User: A phenylalanine sits on a helix of this bacterial SCP2 sterol-binding domain-containing protein, facing a nanobody.

The target sequence is: MPSRFKKEAAQGLNAVYQFDISGEGGGKWQISINNDKCDIKEGAHSSPNVTISMAAQDYLDMVAGKLNPQMAFMSGKLRISGDMGLALRFQGLFG

The starting nanobody is: QVQLQESGGGLVQAGGSLTLSCAVSGLTFSDLTMGWFRQAPGKEREFVAAILVRYDFAYYTDSVKGRFTISRDNAKNTVFLQMNSLKPEDTAVYYCAARAGRWYGGGGLEDKYDYWGQGTQVTVSS

Here is the predicted structure of the unmutated complex.
């Protein structure tokens, strides 16, 4: 995650992204963006700007190209709470 | 009182176009996920398109991509479905639906929507 971070896309961004990956092999993760810095931390944040939730198997399927992200969102396998604008911006941060 | 009022249905020849409208009252429009669903005779209701109103973020079922466009007019609290290149297979009752809240995802699932319009008939003749 940090090695793929695009600092230019993060200009002016200060946000906490919470990832809730449920089921076997899952966990809770925080990604804090502070301008050109990306910090990844295990565990739940008390006040994230946006929370992205997915079952672990669905996440693995999406990364493997077996599950289309739009289909995951449409079917409820990928869920987003809080600032959806930040979630849309997230894809541009890691290309 | 929450109301969703569809309009714009009718009879059109294959290859033609229609615009459906859904006017919303009784909800904070910008907070809504708005969806269009359709039900053909003898079939289950299926997802067509959805829009996250605040973000102008839209998505579609595969069979209508490139032919249908969902949009909104914030001043009129109205969502539209522009339907182009219509086929007889598009014949159905079209329903608009709304879901309020800050949880996004599952807009293709009818059970995620709390409010529904009465439906408007679209008939595409060959």

What surrounds that phenylalanine?

Advisor: With each chain numbered sequentially, rather than by an antibody scheme, it is the target's Phe73. Met74 and Ser75 follow it, and nearby lie a strand from Arg79 to Ser81 and a helix carrying Met84 and Leu88. All structures and binding outcomes here are computed, not measured. Each candidate makes one replacement in the current lead, initially the starting nanobody.

User: What's the binding verdict on asparagine in place of Gly105, in CDR3?

Advisor: Unfavorable: much weaker predicted binding. The glycine only grazes the target's Phe73, Gly76 and Leu78, yet with asparagine no reliable complex emerges. The loop may need glycine's small size or backbone freedom.

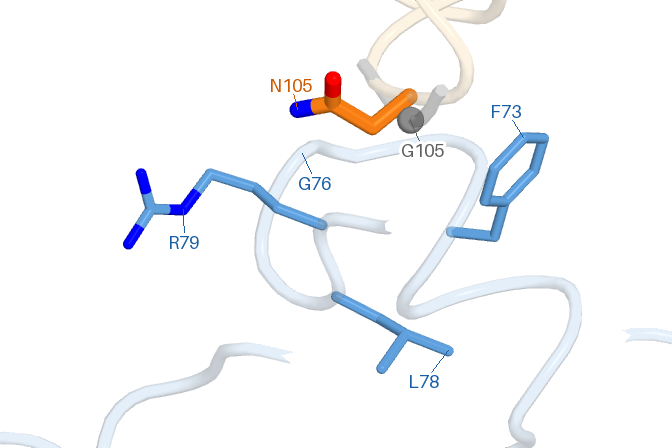
Asparagine in place of Gly105 near the target's Phe73, Gly76 and Leu78, with the old side chain gray, the new one orange and target residues blue. These views use one predicted model apiece and draw its polar contacts as dashes; some don't hold up in repeat predictions, and the text doesn't count them.

User: With glycine in place of Tyr104, would the nanobody lose grip?

Advisor: Yes, its predicted grip loosens greatly. This CDR3 tyrosine rests against the target's Phe73, Ile80 and Met84, and hydrogen-bonds to Ile80, backbone to backbone. Glycine leaves no convincing binding arrangement, probably because nothing covers that hydrophobic patch.

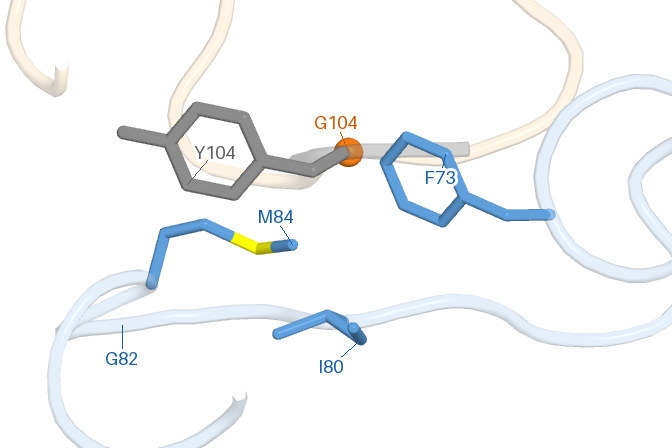
Glycine in place of Tyr104, with the target's Phe73, Ile80 and Met84.

User: Does proline in place of Tyr55 reduce affinity?

Advisor: Yes, predicted affinity falls sharply. This CDR2 tyrosine lies against the target's Met84 and Gly85 and hydrogen-bonds to the Met84 backbone. With proline, the nanobody cannot be placed with confidence. Lost contacts or a distorted loop could be responsible.

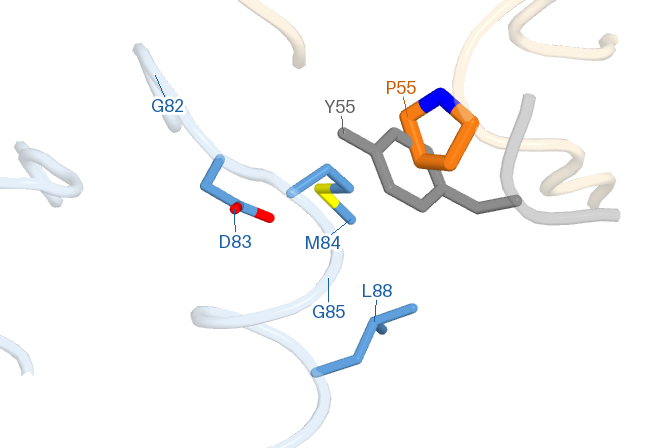
Proline in place of Tyr55, with the target's Met84 and Gly85.

User: What's the verdict on lysine in place of Tyr59?

Advisor: Unfavorable: far weaker binding in the model. This CDR2 ring covers the target's Gln70, Phe73 and Met74, whereas lysine yields no dependable complex. A flexible, charged chain is presumably a poor substitute on this largely nonpolar surface.

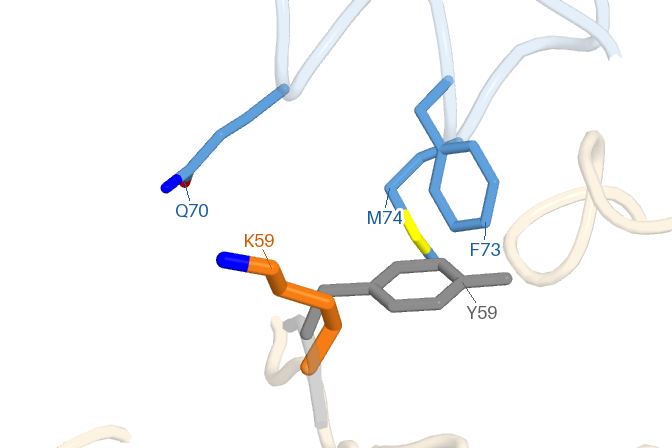
Lysine in place of Tyr59, with the target's Gln70, Phe73 and Met74.

User: Would asparagine in place of Gly106 cost the nanobody its grip?

Advisor: Some of it, the prediction says. The backbone of this CDR3 glycine hydrogen-bonds to that of the target's Phe73. Asparagine loses the bond and merely brushes Phe73, Met74 and Gly76, suggesting that a side chain hinders the backbones' close approach.

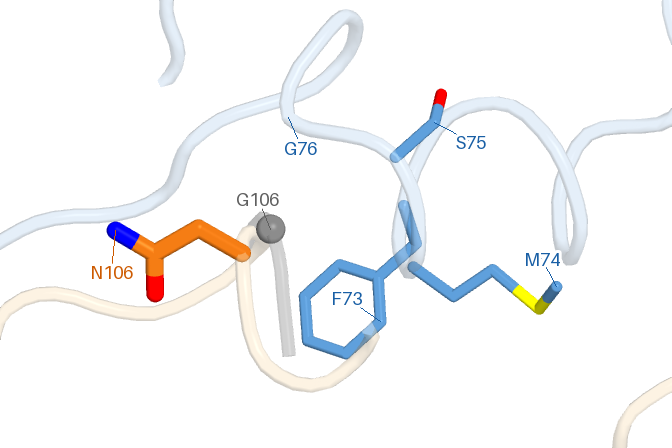
Asparagine in place of Gly106, with the target's Phe73, Met74 and Gly76.

User: Does histidine in place of Leu109 lower affinity?

Advisor: No, predicted affinity seems steady. This CDR3 leucine leans on the target's Ser75. Histidine does too, adding a hydrogen bond to that serine's backbone, while the bond from the nanobody's Tyr60 backbone to the target's Gln70 disappears. The current lead stays.

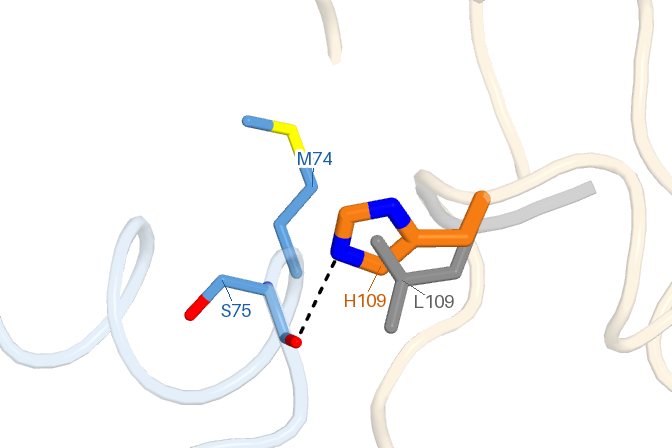
Histidine in place of Leu109, with the target's Met74 and Ser75.

User: What's the verdict on glutamate in place of Gly105?

Advisor: Unfavorable: much weaker predicted binding. Where glycine hardly touches the target, glutamate forms a salt bridge with its Arg79. But the interface rearranges: the nanobody's Trp103 picks up the target's Thr51 and Ser53, Phe57 leaves the target's Phe73, and Tyr60 and Arg102 lose their original hydrogen bonds. The charge pair apparently cannot repay that disturbance.

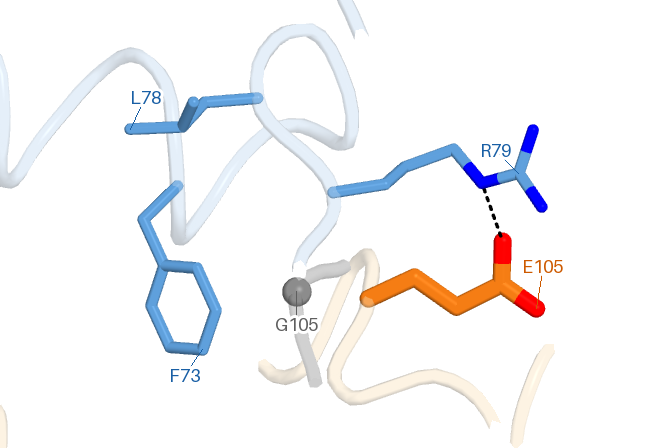
Glutamate in place of Gly105, with the target's Phe73, Leu78 and Arg79.

User: If proline stood in place of Leu52, would the grip loosen?

Advisor: Yes, the modelled grip loosens. This CDR2 leucine spans the target's Phe73 and Met84, but proline reaches only Met84. The nanobody's Phe57 also meets Met84 now, seemingly without making up the loss.

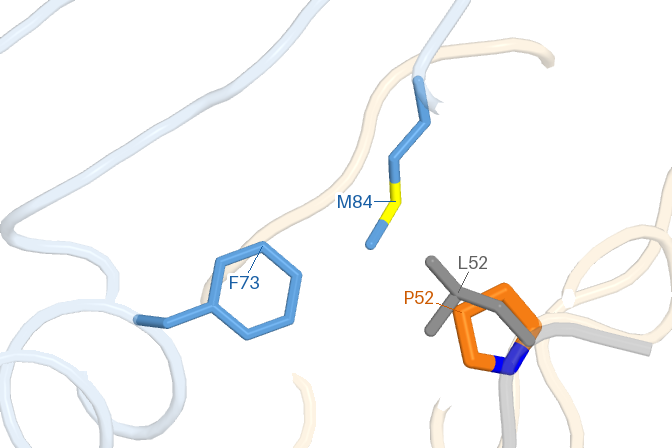
Proline in place of Leu52, with the target's Phe73 and Met84.

User: Does serine in place of Leu52 reduce affinity?

Advisor: Yes, computed affinity decreases. Serine loses the target's Phe73 and scarcely reaches Met84, which the nanobody's Phe57 again contacts. Together with proline, this suggests the position needs enough hydrophobic bulk to bridge both residues.

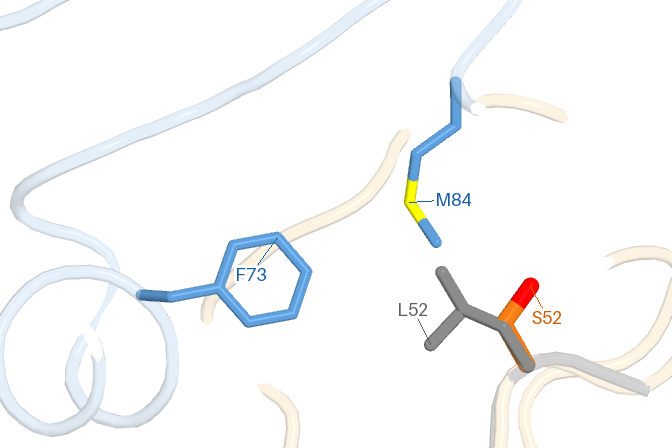
Serine in place of Leu52, with the target's Phe73 and Met84.

User: What's the verdict on methionine in place of Leu109?

Advisor: Indifferent: no real change is predicted. Methionine rests on the target's Ser75 as leucine does, and the nanobody's Tyr60 again loses its bond to Gln70. The position looks tolerant, and the current lead keeps leucine.

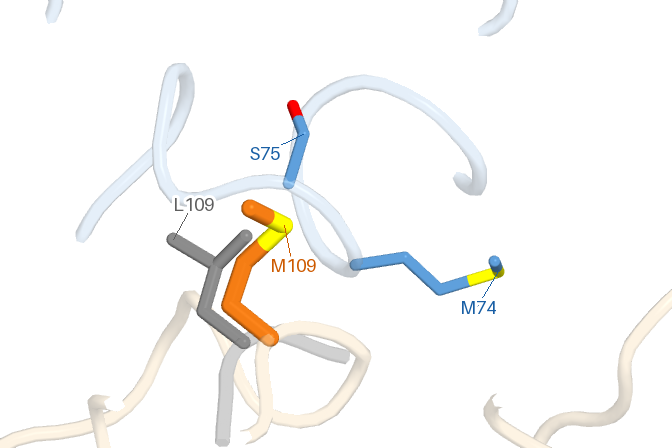
Methionine in place of Leu109, with the target's Met74 and Ser75.

User: Would the grip loosen with glutamine in place of Phe57?

Advisor: No, the predicted grip stays about the same. This CDR2 phenylalanine contacts the target's Phe73 and Leu88. Glutamine keeps only Leu88, and the nanobody's Tyr60 bond goes too. Perhaps neighboring side chains cover Phe73 well enough already.

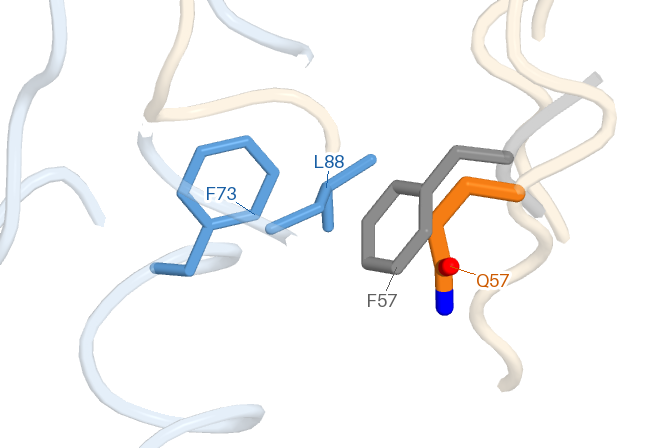
Glutamine in place of Phe57, with the target's Phe73 and Leu88.

User: Does arginine in place of Tyr104 reduce affinity?

Advisor: Yes, predicted affinity drops steeply. Tyrosine's fit against the target's Phe73, Ile80 and Met84 gives way to no credible complex. Arginine is large, so size alone seems insufficient, and its charge probably suits this greasy patch poorly.

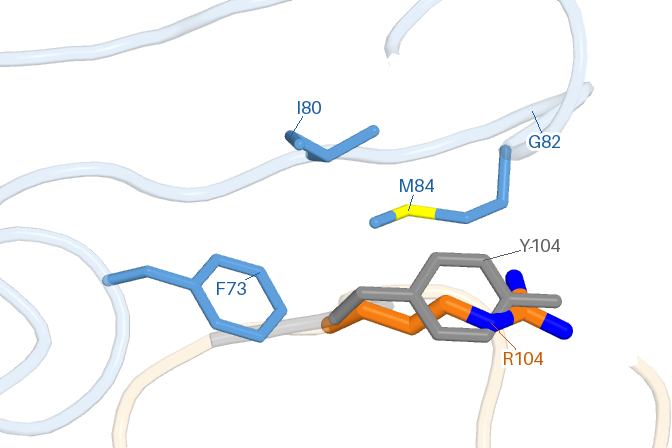
Arginine in place of Tyr104, with the target's Phe73, Ile80 and Met84.

User: What's the verdict on tyrosine in place of Phe57?

Advisor: Indifferent: modelled binding hardly changes. The ring still meets the target's Phe73 and Leu88, and tyrosine adds a hydrogen bond to Gln70, while the nanobody's Tyr60 loses its own. With no net gain, Phe57 stays.

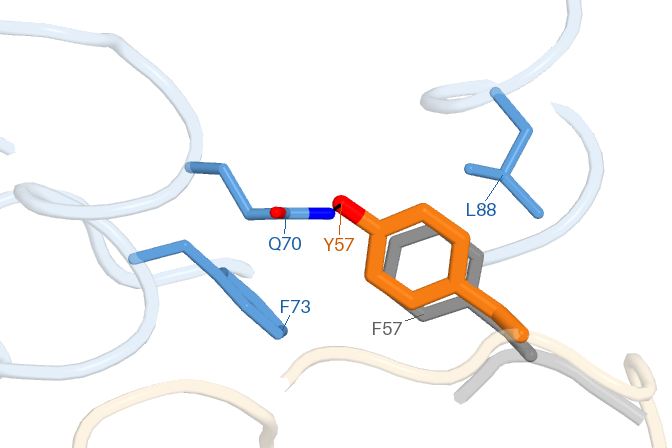
Tyrosine in place of Phe57, with the target's Gln70, Phe73 and Leu88.

User: With aspartate in place of Tyr104, would the nanobody lose grip?

Advisor: Yes, its grip is expected to loosen. Aspartate keeps the backbone bond to the target's Ile80 but none of the ring's packing. The nanobody's Trp103 gains contact with the target's Met84, while its Tyr60 and Arg102 lose hydrogen bonds. Every replacement tried here removes the ring, which points to its hydrophobic cover as the missing ingredient.

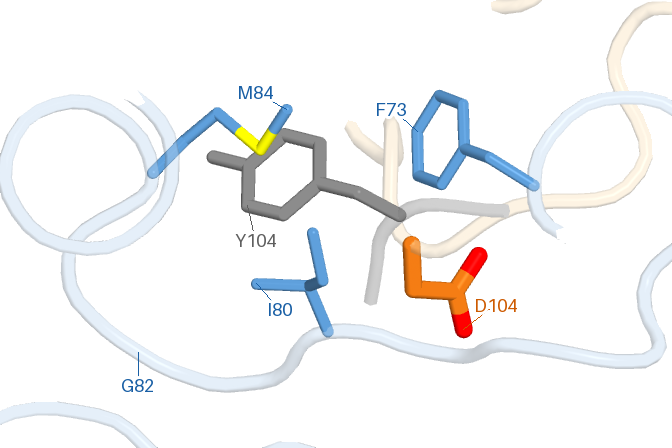
Aspartate in place of Tyr104, with the target's Phe73, Ile80 and Met84.

User: Does threonine in place of Tyr59 lower affinity?

Advisor: Yes, affinity seems to decrease in the prediction. Threonine retains the target's Gln70 and Met74 but misses Phe73. The nanobody's Trp103 gains the target's Arg79, and Arg102 loses its backbone bond to the target's Gly82. As with lysine, a broad ring seems hard to replace.

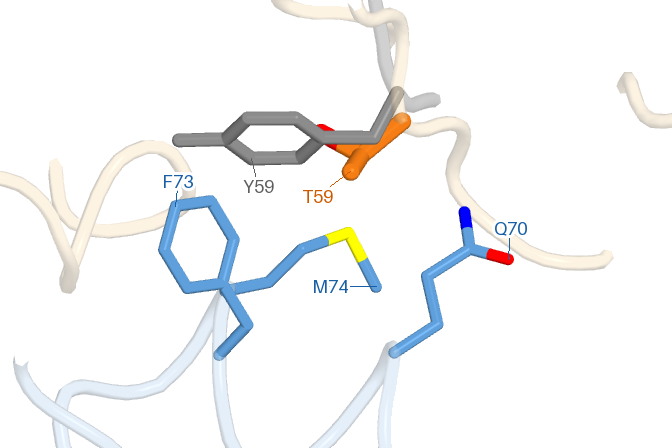
Threonine in place of Tyr59, with the target's Gln70, Phe73 and Met74.

User: What's the verdict on methionine in place of Gly108?

Advisor: Favorable: stronger predicted binding, so this candidate becomes the current lead. The CDR3 glycine offers only a backbone hydrogen bond to the target's Met74. Methionine preserves it and lays a side chain against Met74 and Ser75. That extra packing likely explains the gain, which comes despite losing the nanobody's Tyr60 bond.

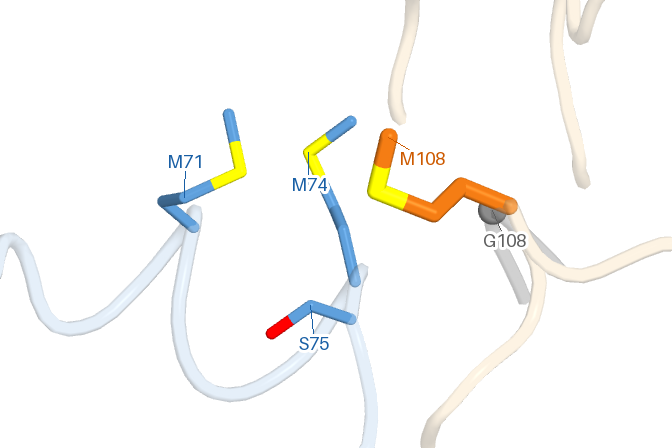
Methionine in place of Gly108, with the target's Met71, Met74 and Ser75.

User: With Met108 present, would asparagine in place of Gly105 loosen the grip?

Advisor: Yes, the modelled grip loosens greatly. Glycine's faint contact with the target's Phe73, Gly76 and Leu78 again gives way to an unreliable complex. Met108 does not appear to ease the constraint here.

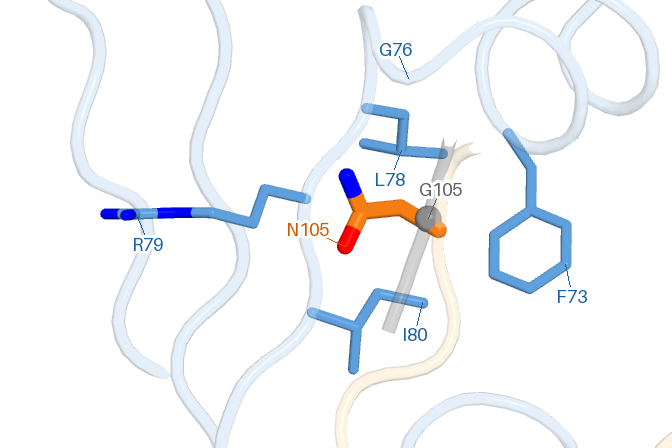
Asparagine in place of Gly105, with the target's Phe73, Gly76, Leu78 and Arg79.

User: Does aspartate in place of Arg99 reduce affinity?

Advisor: No, predicted affinity increases, and the current lead now carries both Asp99 and Met108. Neither residue at this CDR3 position touches the target consistently, so direct contacts don't explain it. The nanobody's Met108 gains the target's Met71, while Arg102 loses its bond to Gly82. A change in loop shape or overall charge might contribute.

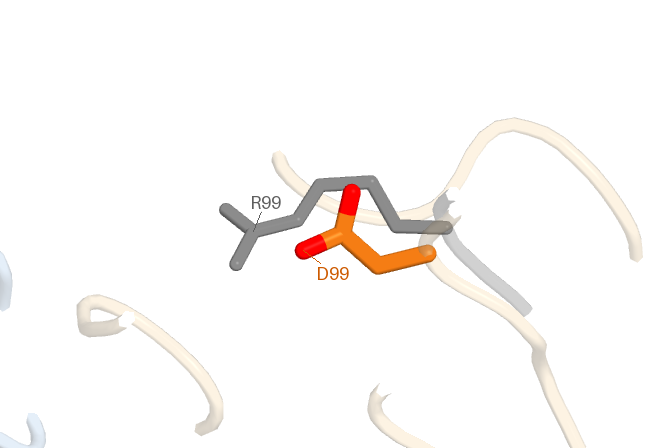
Aspartate in place of Arg99, with no target residue close enough to draw.

User: What's the verdict on lysine in place of Gly105?

Advisor: Unfavorable: far weaker predicted binding. Unlike glycine, lysine presses against the target's Arg79, and the nanobody's Trp103 picks up the target's Thr51, Ser53 and Ile80. Meanwhile its Phe57 and Tyr59 both leave Phe73, and Phe57 also leaves Leu88. Neutral, acidic and basic replacements all fare badly, implicating space or backbone shape more than charge.

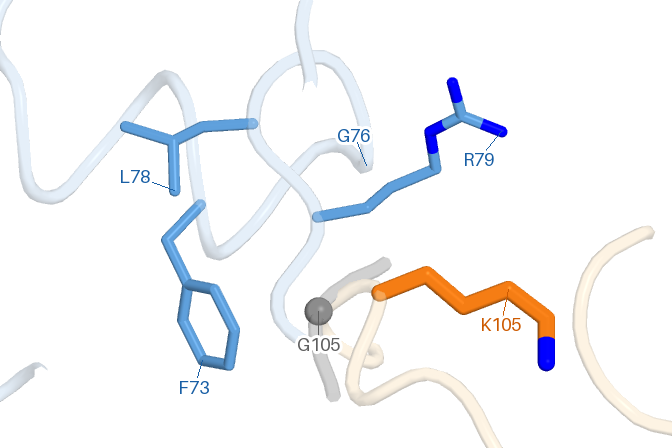
Lysine in place of Gly105, with the target's Phe73, Gly76, Leu78 and Arg79.

User: Which design comes out best overall?

Advisor: The one with methionine in place of Gly108 and aspartate in place of Arg99. It has a confidently modelled interface and is predicted to bind far better than the start.

Its sequence is: QVQLQESGGGLVQAGGSLTLSCAVSGLTFSDLTMGWFRQAPGKEREFVAAILVRYDFAYYTDSVKGRFTISRDNAKNTVFLQMNSLKPEDTAVYYCAADAGRWYGGGMLEDKYDYWGQGTQVTVSS

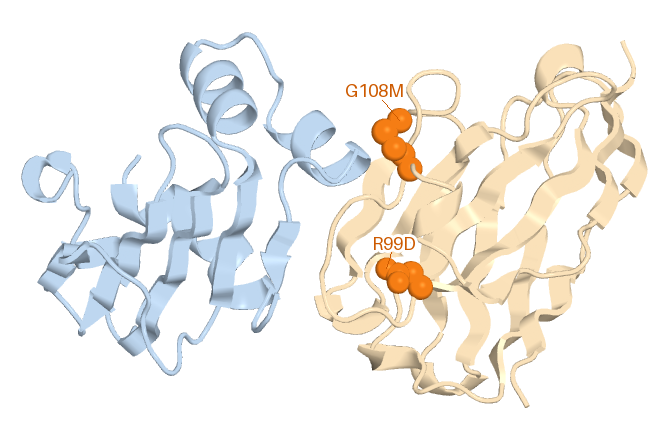
The whole final complex, with the target pale blue, the nanobody pale orange and the changed side chains as orange spheres.

User: What does this target want from a binder?

Advisor: The predictions favor hydrophobic cover around the target's Phe73, Met74, Ile80 and Met84. On the nanobody, that means aromatic rings at 104 and 59, a leucine-sized nonpolar chain at 52, and tyrosine at 55, though only proline is compared there.

They also favor a CDR3 that hugs the target. Glycines at 105 and 106 seem to permit that approach, and the backbone from 106 to 108 hydrogen-bonds to the target's Phe73 and Met74. Methionine at 108 adds packing against the target's Met71, Met74 and Ser75, and aspartate at 99 appears to help indirectly. Nanobody positions 57 and 109 tolerate the alternatives tried.

They argue against shrinking or charging the main packing side chains, adding side chains at 105 or 106, and gaining a salt bridge to the target's Arg79 at the expense of the surrounding fit.